Antibody replacements against a Saprospira DUF7793 protein

An arginine on a helix of the target, a DUF7793 domain-containing protein from Saprospira, reaches between the heavy and light chains of an antibody Fv. Beside it lie phenylalanines, isoleucines and a proline-rich loop. All structures and outcomes here are computed, and none is measured.

Target sequence: MEKELMITPIAKLWQLGPKLLRVEYLPVVTEIEKIDAHFALLTEHFGKELYMLVDIRQVRSANAKARRHIAKNNDVTAAAAIIVNNGPSAIIGNFFLRFDGPPFPAKLFTQEEKALNWLNKQN

Starting antibody: VH: EVQLVQSGAEVKKPGSSVKVSCKASGGIFLSYAFSWVRQAPGQGLEWMGVILALDGEADYAQKFQGRVTITADESTSTAYMELSSLRSEDTAVYYCARIDNLVDDEEEEYWGQGTLVTVSS VL: NFMLTQPHSVSESPGKTVTISCTRSSGNIGIHWVQWYQQRPGSAPTTVIYRNDKRESGVPDRFSGSIDSSSNSASLTISGLKTEDEADYYCQSIDSSTSDEVFGGGTKLTVL

In silico complex, binder last:
Amino acid sequence: MEKELMITPIAKLWQLGPKLLRVEYLPVVTEIEKIDAHFALLTEHFGKELYMLVDIRQVRSANAKARRHIAKNNDVTAAAAIIVNNGPSAIIGNFFLRFDGPPFPAKLFTQEEKALNWLNKQN
Amino acid sequence: EVQLVQSGAEVKKPGSSVKVSCKASGGIFLSYAFSWVRQAPGQGLEWMGVILALDGEADYAQKFQGRVTITADESTSTAYMELSSLRSEDTAVYYCARIDNLVDDEEEEYWGQGTLVTVSS
Amino acid sequence: NFMLTQPHSVSESPGKTVTISCTRSSGNIGIHWVQWYQQRPGSAPTTVIYRNDKRESGVPDRFSGSIDSSSNSASLTISGLKTEDEADYYCQSIDSSTSDEVFGGGTKLTVL
Repeated sequence: MEKELMITPIAKLWQLGPKLLRVEYLPVVTEIEKIDAHFALLTEHFGKELYMLVDIRQVRSANAKARRHIAKNNDVTAAAAIIVNNGPSAIIGNFFLRFDGPPFPAKLFTQEEKALNWLNKQN
Repeated sequence: EVQLVQSGAEVKKPGSSVKVSCKASGGIFLSYAFSWVRQAPGQGLEWMGVILALDGEADYAQKFQGRVTITADESTSTAYMELSSLRSEDTAVYYCARIDNLVDDEEEEYWGQGTLVTVSS
Repeated sequence: NFMLTQPHSVSESPGKTVTISCTRSSGNIGIHWVQWYQQRPGSAPTTVIYRNDKRESGVPDRFSGSIDSSSNSASLTISGLKTEDEADYYCQSIDSSTSDEVFGGGTKLTVL
């Protein structure tokens, strides 16, 4: 297992390719300032048009304000494959896609291999 | 069987407020989103806002921002929509819809029977 | 701000196939899920298609939904048309910039 490349205020990151990141969100994602710092770090280190393999299985809390802020202010993502389990992460992930409306292609998966396959087809 | 039962019709004066209830039976209340949609006479559907019961915070349509409040009460399994500063153009049937945002192939969406709110002087 | 444009009305004979279009004026139709709702006169809406092409429980398999990225549109197709299919049909999607849910203007389907 590779160690994480970077820890942002809201996530652990691994770089899987030049424009391909694995992002594991921390359990609590509620603070706007931390979200802004996260996207600033992504832009600084990797630029934009990033393909994201996003693991939200550990998320326990992500309030409506934070989710809307992510959807409206994530200008770095070209596509996201979102990994969930049967629990709060699935509820949060489905609501995010249905009602918060991120401006990029995104899809939920329960299996990381399928998520990565789908994401590679988006490139 | 899951049912959504809304409160009864109301007649209101301009400038007042209305609070419509939507009682959900069955299932796990915290897993549901509740969306509110209205329909003026002879018109189409207009979205007002949504709440995810899990976090208890609502998102509102821009048109209604500042006039609408949507809440969810787990203890009574009831969602509420309150619209203030009523005008005659707020005369409409108000619907709640319960949306199950589950992963996998199963999704259920139920609509309440509607609540007619008439605003007249 | 964007619009979902539907024809005001469509009509077709029993047993035939009808397609109701839903064209998104800006932004990519394929990014967000499209839902389709049926509303019979005097009744609440019911969901017929969710997440672009999935049928709600109890909806006959003669109802189908699809997305066409080249025309930036969604379609509801009803094959084997029956008189009970006569209703108003609405498409719905989301505005990314505001997170507002947007309904199409509705299509009155007449079965002659």

Numbering is sequential along each chain. Antibody residues are marked heavy or light, and all others belong to the target. Each design is built on and compared with the incumbent, the best so far.

What follows from changing light isoleucine 31 to leucine and light glutamate 101 to glutamine?

Prediction: Computed affinity rises, and this design becomes the incumbent. In CDR-L1, light Leu31 lies against Pro103, Phe104 and Pro105, as isoleucine does. In CDR-L3, light Gln101 stays on Phe99 and adds a hydrogen bond to its backbone. A neutral amide may suit that aromatic neighbour better than an acid, but neither replacement is tested alone.

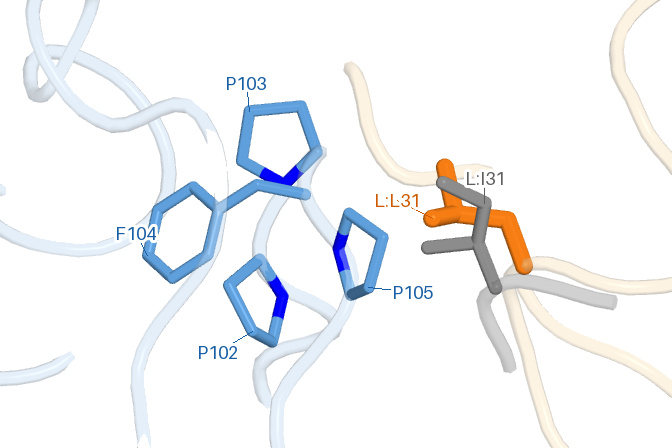
Light isoleucine 31 (gray) to leucine (orange), with target Pro102 through Pro105 in blue. In every panel, a dashed line is a polar contact in that particular model; the text goes by what most predictions agree on, which may be fewer bonds.

How does heavy asparagine 101 to histidine fare with light serine 99 to lysine?

Prediction: The pair is predicted to be deleterious and is dropped. Heavy His101 keeps the contact with Asn94. Light Lys99 still touches Asp100 but lacks serine's hydrogen bond to its backbone, and light Ser96 leaves Pro103. The longer side chain may unsettle CDR-L3.

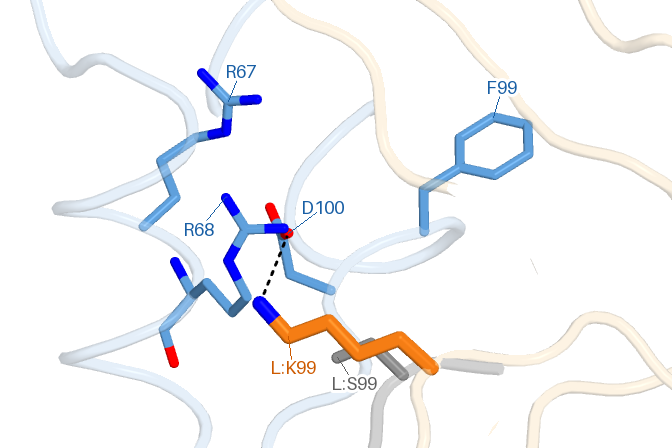
Light serine 99 to lysine, with target Arg67, Arg68, Phe99 and Asp100.

What about heavy glutamate 107 to aspartate and heavy glutamate 109 to tyrosine, in CDR-H3?

Prediction: The effect is neutral, so the incumbent stays. Each glutamate gives up a salt bridge to Arg98, and the shorter heavy Asp107 finds no lasting partner. Heavy Tyr109 and light Gln92 now hydrogen-bond to the arginine, which may compensate.

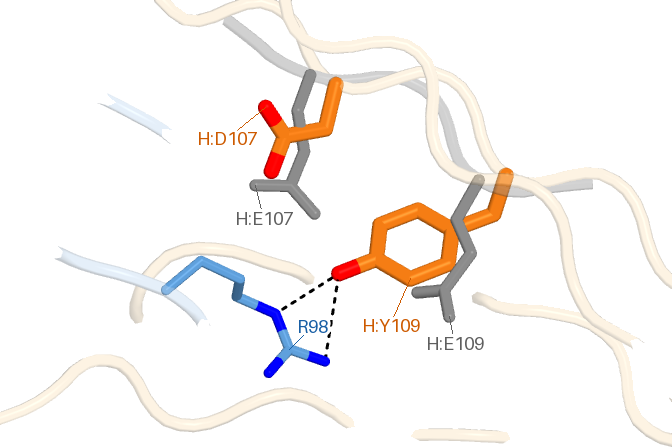
Heavy glutamate 107 to aspartate and heavy glutamate 109 to tyrosine, with target Arg98.

What does heavy glutamate 57 to lysine do in CDR-H2?

Prediction: Modelled affinity falls, and glutamate is retained. The glutamate rests on Asn63 and hydrogen-bonds to the Ala64 backbone, whereas lysine only grazes them. A positive charge probably also sits poorly near a helix bearing Lys65, Arg67 and Arg68.

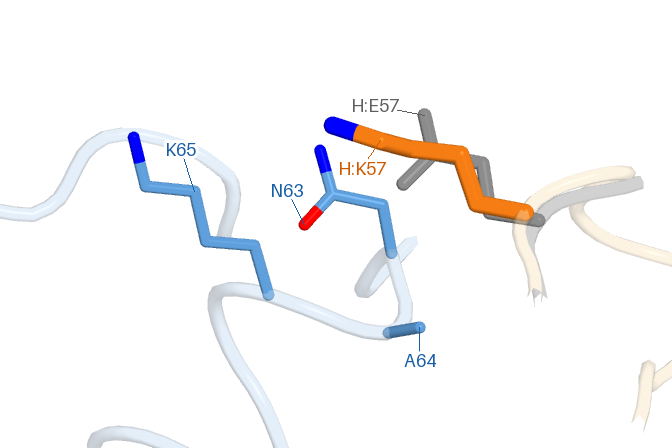
Heavy glutamate 57 to lysine, with target Asn63, Ala64 and Lys65.

And heavy glutamate 57 to aspartate?

Prediction: This replacement is predicted to be neutral and is not adopted. Heavy Asp57 contacts Asn63 and Ala64 without the backbone hydrogen bond. Taken with the lysine result, this suggests that charge or fit matters more than that bond.

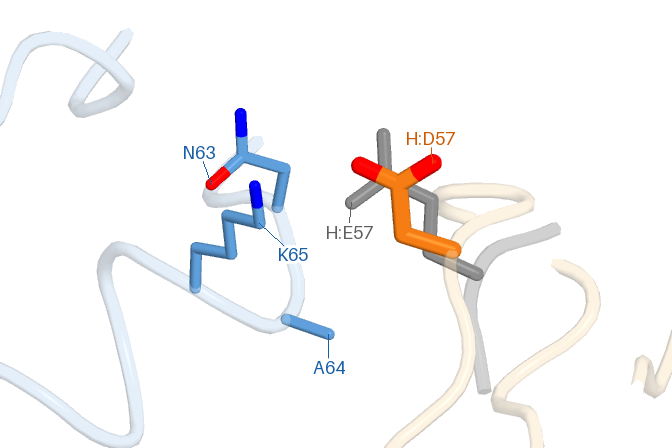
Heavy glutamate 57 to aspartate, with target Asn63, Ala64 and Lys65.

What comes of heavy aspartate 55 to phenylalanine with light glutamine 92 to phenylalanine?

Prediction: Computed affinity falls steeply, and the incumbent stands. In the incumbent, heavy Asp55 touches Asn63 and forms a salt bridge with Arg67, while light Gln92 skims Arg98. The variant cannot be placed reliably on the target, so its contacts offer no explanation, and either ring could be responsible.

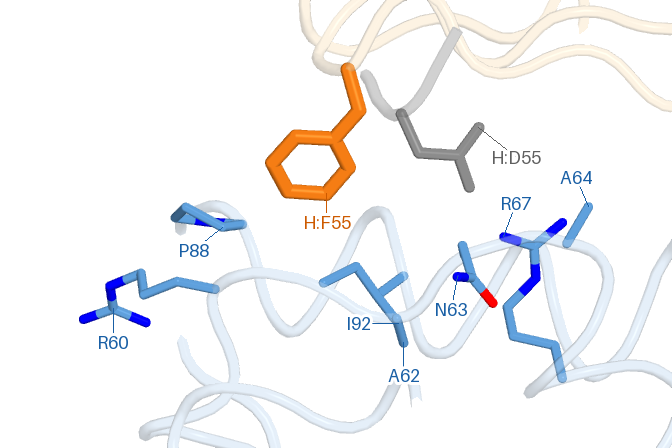
Heavy aspartate 55 to phenylalanine, with target residues including Asn63, Ala64 and Arg67.

How do heavy alanine 33 to valine and light glutamine 92 to histidine compare?

Prediction: They are predicted to be deleterious together, and neither is kept. In CDR-H1, heavy Val33 reaches Phe99 as well as alanine's partner Phe95, while light His92 remains at the fringe of Arg98. Elsewhere, heavy Ser31 leaves Ile91 and light Tyr37 loses its hydrogen bond to Arg98. Added bulk may displace these neighbours.

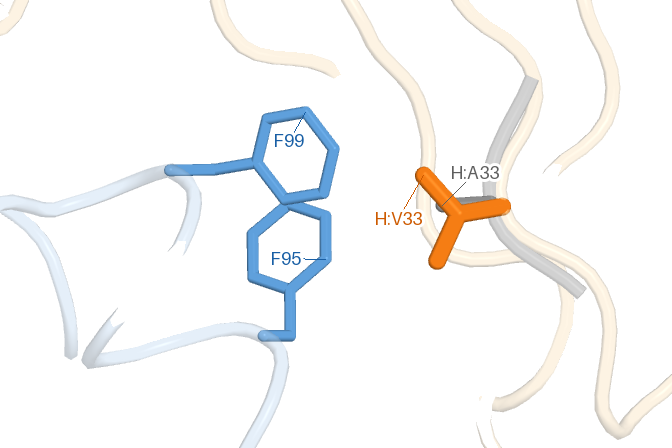
Heavy alanine 33 to valine, with target Phe95 and Phe99.

What happens with light glutamine 35 to aspartate, in the framework, and light serine 99 to arginine?

Prediction: Expected affinity falls, leaving the incumbent in place. Light Asp35 turns a simple contact with Arg98 into a salt bridge. Light Arg99, however, forfeits the hydrogen bond to the Asp100 backbone and brings positive charge close to Arg68. Those costs may outweigh the new bridge.

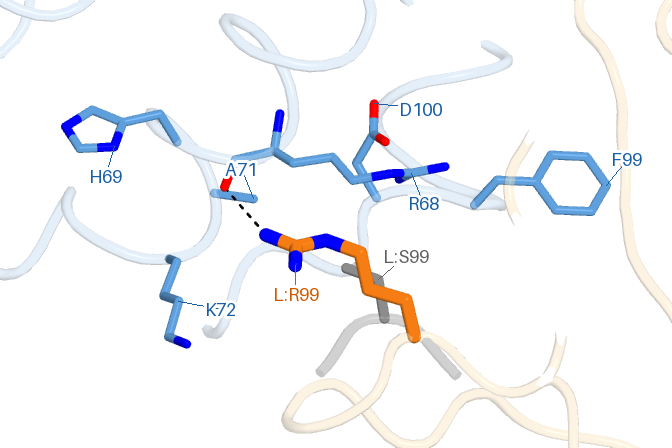
Light serine 99 to arginine, with target residues including Arg68, Lys72 and Asp100.

What of light serine 96 to glutamine with light glutamine 101 to arginine?

Prediction: This design is predicted to be strongly deleterious and is set aside. Light Gln96 loses serine's contact with Pro103. Light Arg101 stays on Phe99 and bonds to the Arg98 backbone, but puts like charge beside that arginine. Repulsion may distort CDR-L3, since light Ile94 also leaves Gly101 and light Ser99 loses its bond to Asp100.

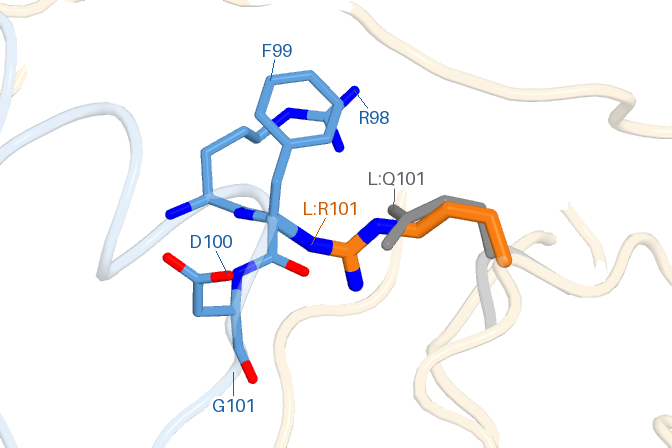
Light glutamine 101 to arginine, with target Arg98 through Gly101.

What does heavy aspartate 104 to isoleucine do in CDR-H3?

Prediction: Modelled affinity rises, giving a new incumbent. The aspartate has no stable target contact, whereas isoleucine settles on the strand at Leu108 and Phe109 and on adjoining Thr110. Burying this surface is a likely source of the gain. Backbone hydrogen bonding to Asn94 also shifts from heavy Leu102 to heavy Asn101 and heavy Val103.

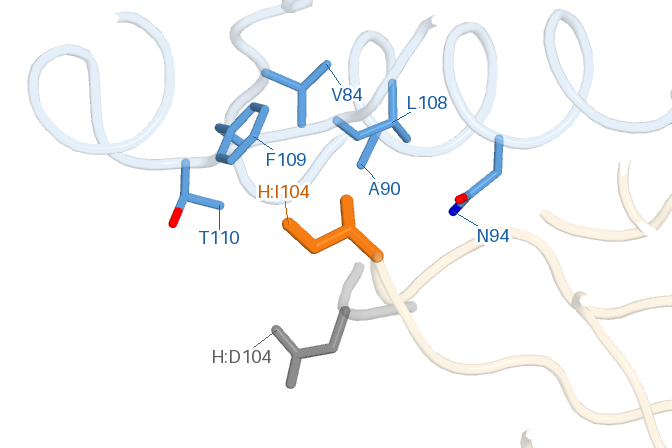
Heavy aspartate 104 to isoleucine, with target residues including Leu108, Phe109 and Thr110.

How does heavy aspartate 55 to glycine fare with heavy glutamate 57 to aspartate?

Prediction: Computed affinity holds about level, and the incumbent remains. Glycine removes the salt bridge to Arg67, while heavy Asp57 touches Asn63 and preserves the bond to the Ala64 backbone. The bridge appears dispensable here, so its loss alone is unlikely to explain the earlier phenylalanine result.

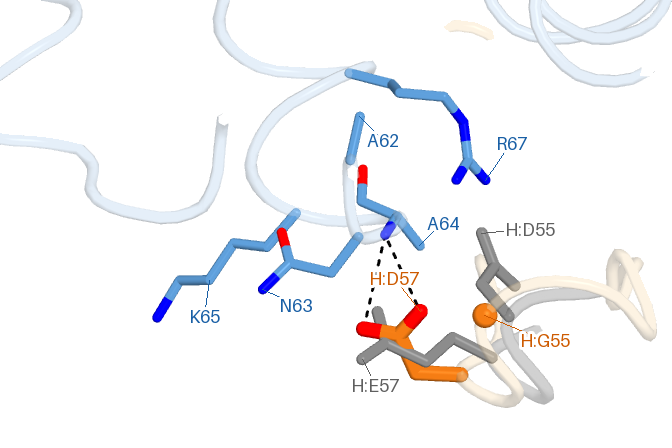
Heavy aspartate 55 to glycine and heavy glutamate 57 to aspartate, with target Asn63, Ala64 and Arg67.

What follows from heavy asparagine 101 to leucine and heavy valine 103 to aspartate?

Prediction: The pair is predicted to be beneficial and is carried forward. Heavy Leu101 keeps asparagine's contacts with Ile91 and Asn94 and adds Phe95. Both positions still bond to Asn94 through their backbones. Leucine plausibly suits this hydrophobic helix face, though the aspartate's share cannot be separated.

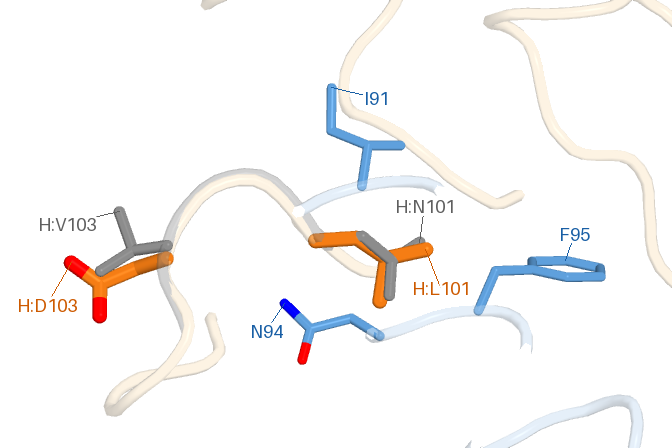
Heavy asparagine 101 to leucine and heavy valine 103 to aspartate, with target Ile91, Asn94 and Phe95.

What about heavy glutamate 107 to leucine with light histidine 32 to glutamine?

Prediction: The result is neutral, and neither is adopted. Heavy Leu107 trades the Arg98 salt bridge for packing against Asn94 and Arg98. Light Gln32 stays on Gly101 and adds a hydrogen bond to the Pro102 backbone. Light Gln92 and light Gln101 now bond to Arg98, perhaps offsetting the missing acid.

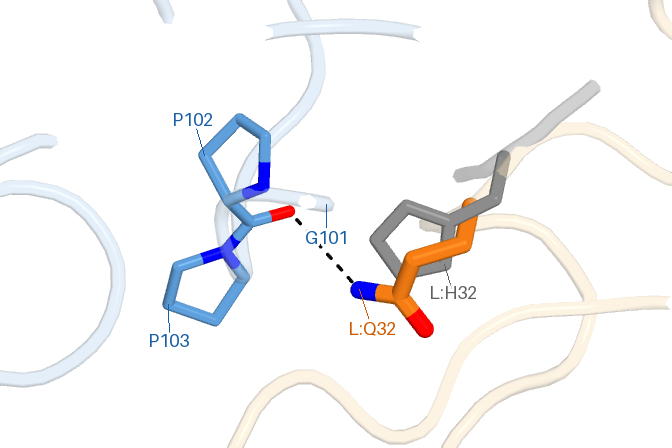
Light histidine 32 to glutamine, with target Gly101, Pro102 and Pro103.

What comes of heavy leucine 54 to glycine with light threonine 98 to glutamate?

Prediction: Expected affinity is essentially unchanged, so the incumbent stays. Glycine abandons leucine's contacts with Pro88, Ile91 and Ile92, while light Glu98, like threonine, merely brushes Lys72. Heavy Leu52 regains Ile91, and the CDR-H3 backbone bonds to Asn86 and Gly87, possibly balancing the loss.

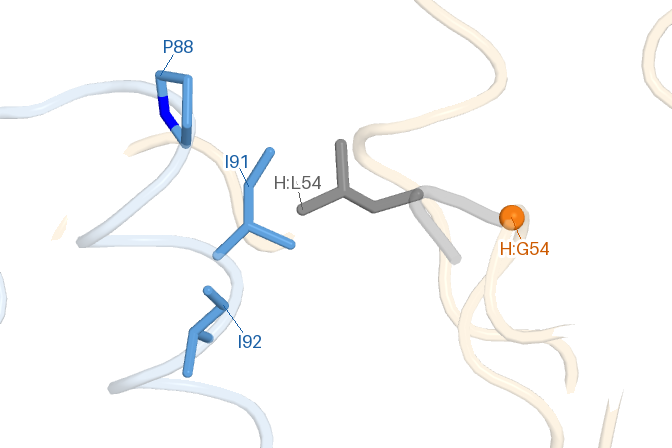
Heavy leucine 54 to glycine, with target Pro88, Ile91 and Ile92.

The best design overall carries light Leu31, light Gln101, heavy Leu101, heavy Asp103 and heavy Ile104. Its predicted affinity is far above the start's, and its interface is modelled with confidence.

Final antibody: VH: EVQLVQSGAEVKKPGSSVKVSCKASGGIFLSYAFSWVRQAPGQGLEWMGVILALDGEADYAQKFQGRVTITADESTSTAYMELSSLRSEDTAVYYCARIDLLDIDEEEEYWGQGTLVTVSS VL: NFMLTQPHSVSESPGKTVTISCTRSSGNIGLHWVQWYQQRPGSAPTTVIYRNDKRESGVPDRFSGSIDSSSNSASLTISGLKTEDEADYYCQSIDSSTSDQVFGGGTKLTVL

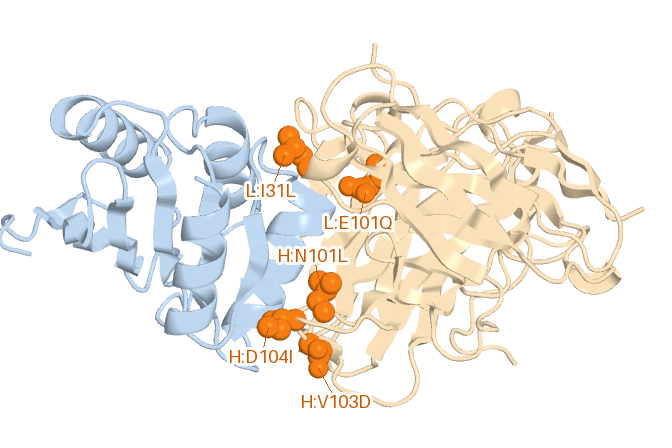
The final complex, with the target pale blue, the antibody pale orange and side chains that differ from the start as orange spheres.

The predictions favor hydrophobic cover for Ile91, Phe95 and Phe99, supplied by residues including heavy Ala33, heavy Val50, heavy Leu52, heavy Leu101 and light Ile94. They also favor a nonpolar side chain at heavy 104 against Leu108 and Phe109, the only gain traced to a single replacement. Light Leu31 covers the proline-rich loop, and the CDR-H3 backbone holds Asn94.

Among polar positions, they favor an acid at heavy 57, a small hydrogen-bonding residue at light 99 and a neutral amide at light 101. Arg98 rests on light Trp33 and appears to accept either salt bridges or neutral hydrogen bonds. The main thing to avoid is positive charge at heavy 57, light 99 or light 101, near the target's basic residues. Extra bulk at heavy 33 and rings at heavy 55, heavy 101 or light 92 are also suspect, although these, like the light-chain charges, are tested only in pairs.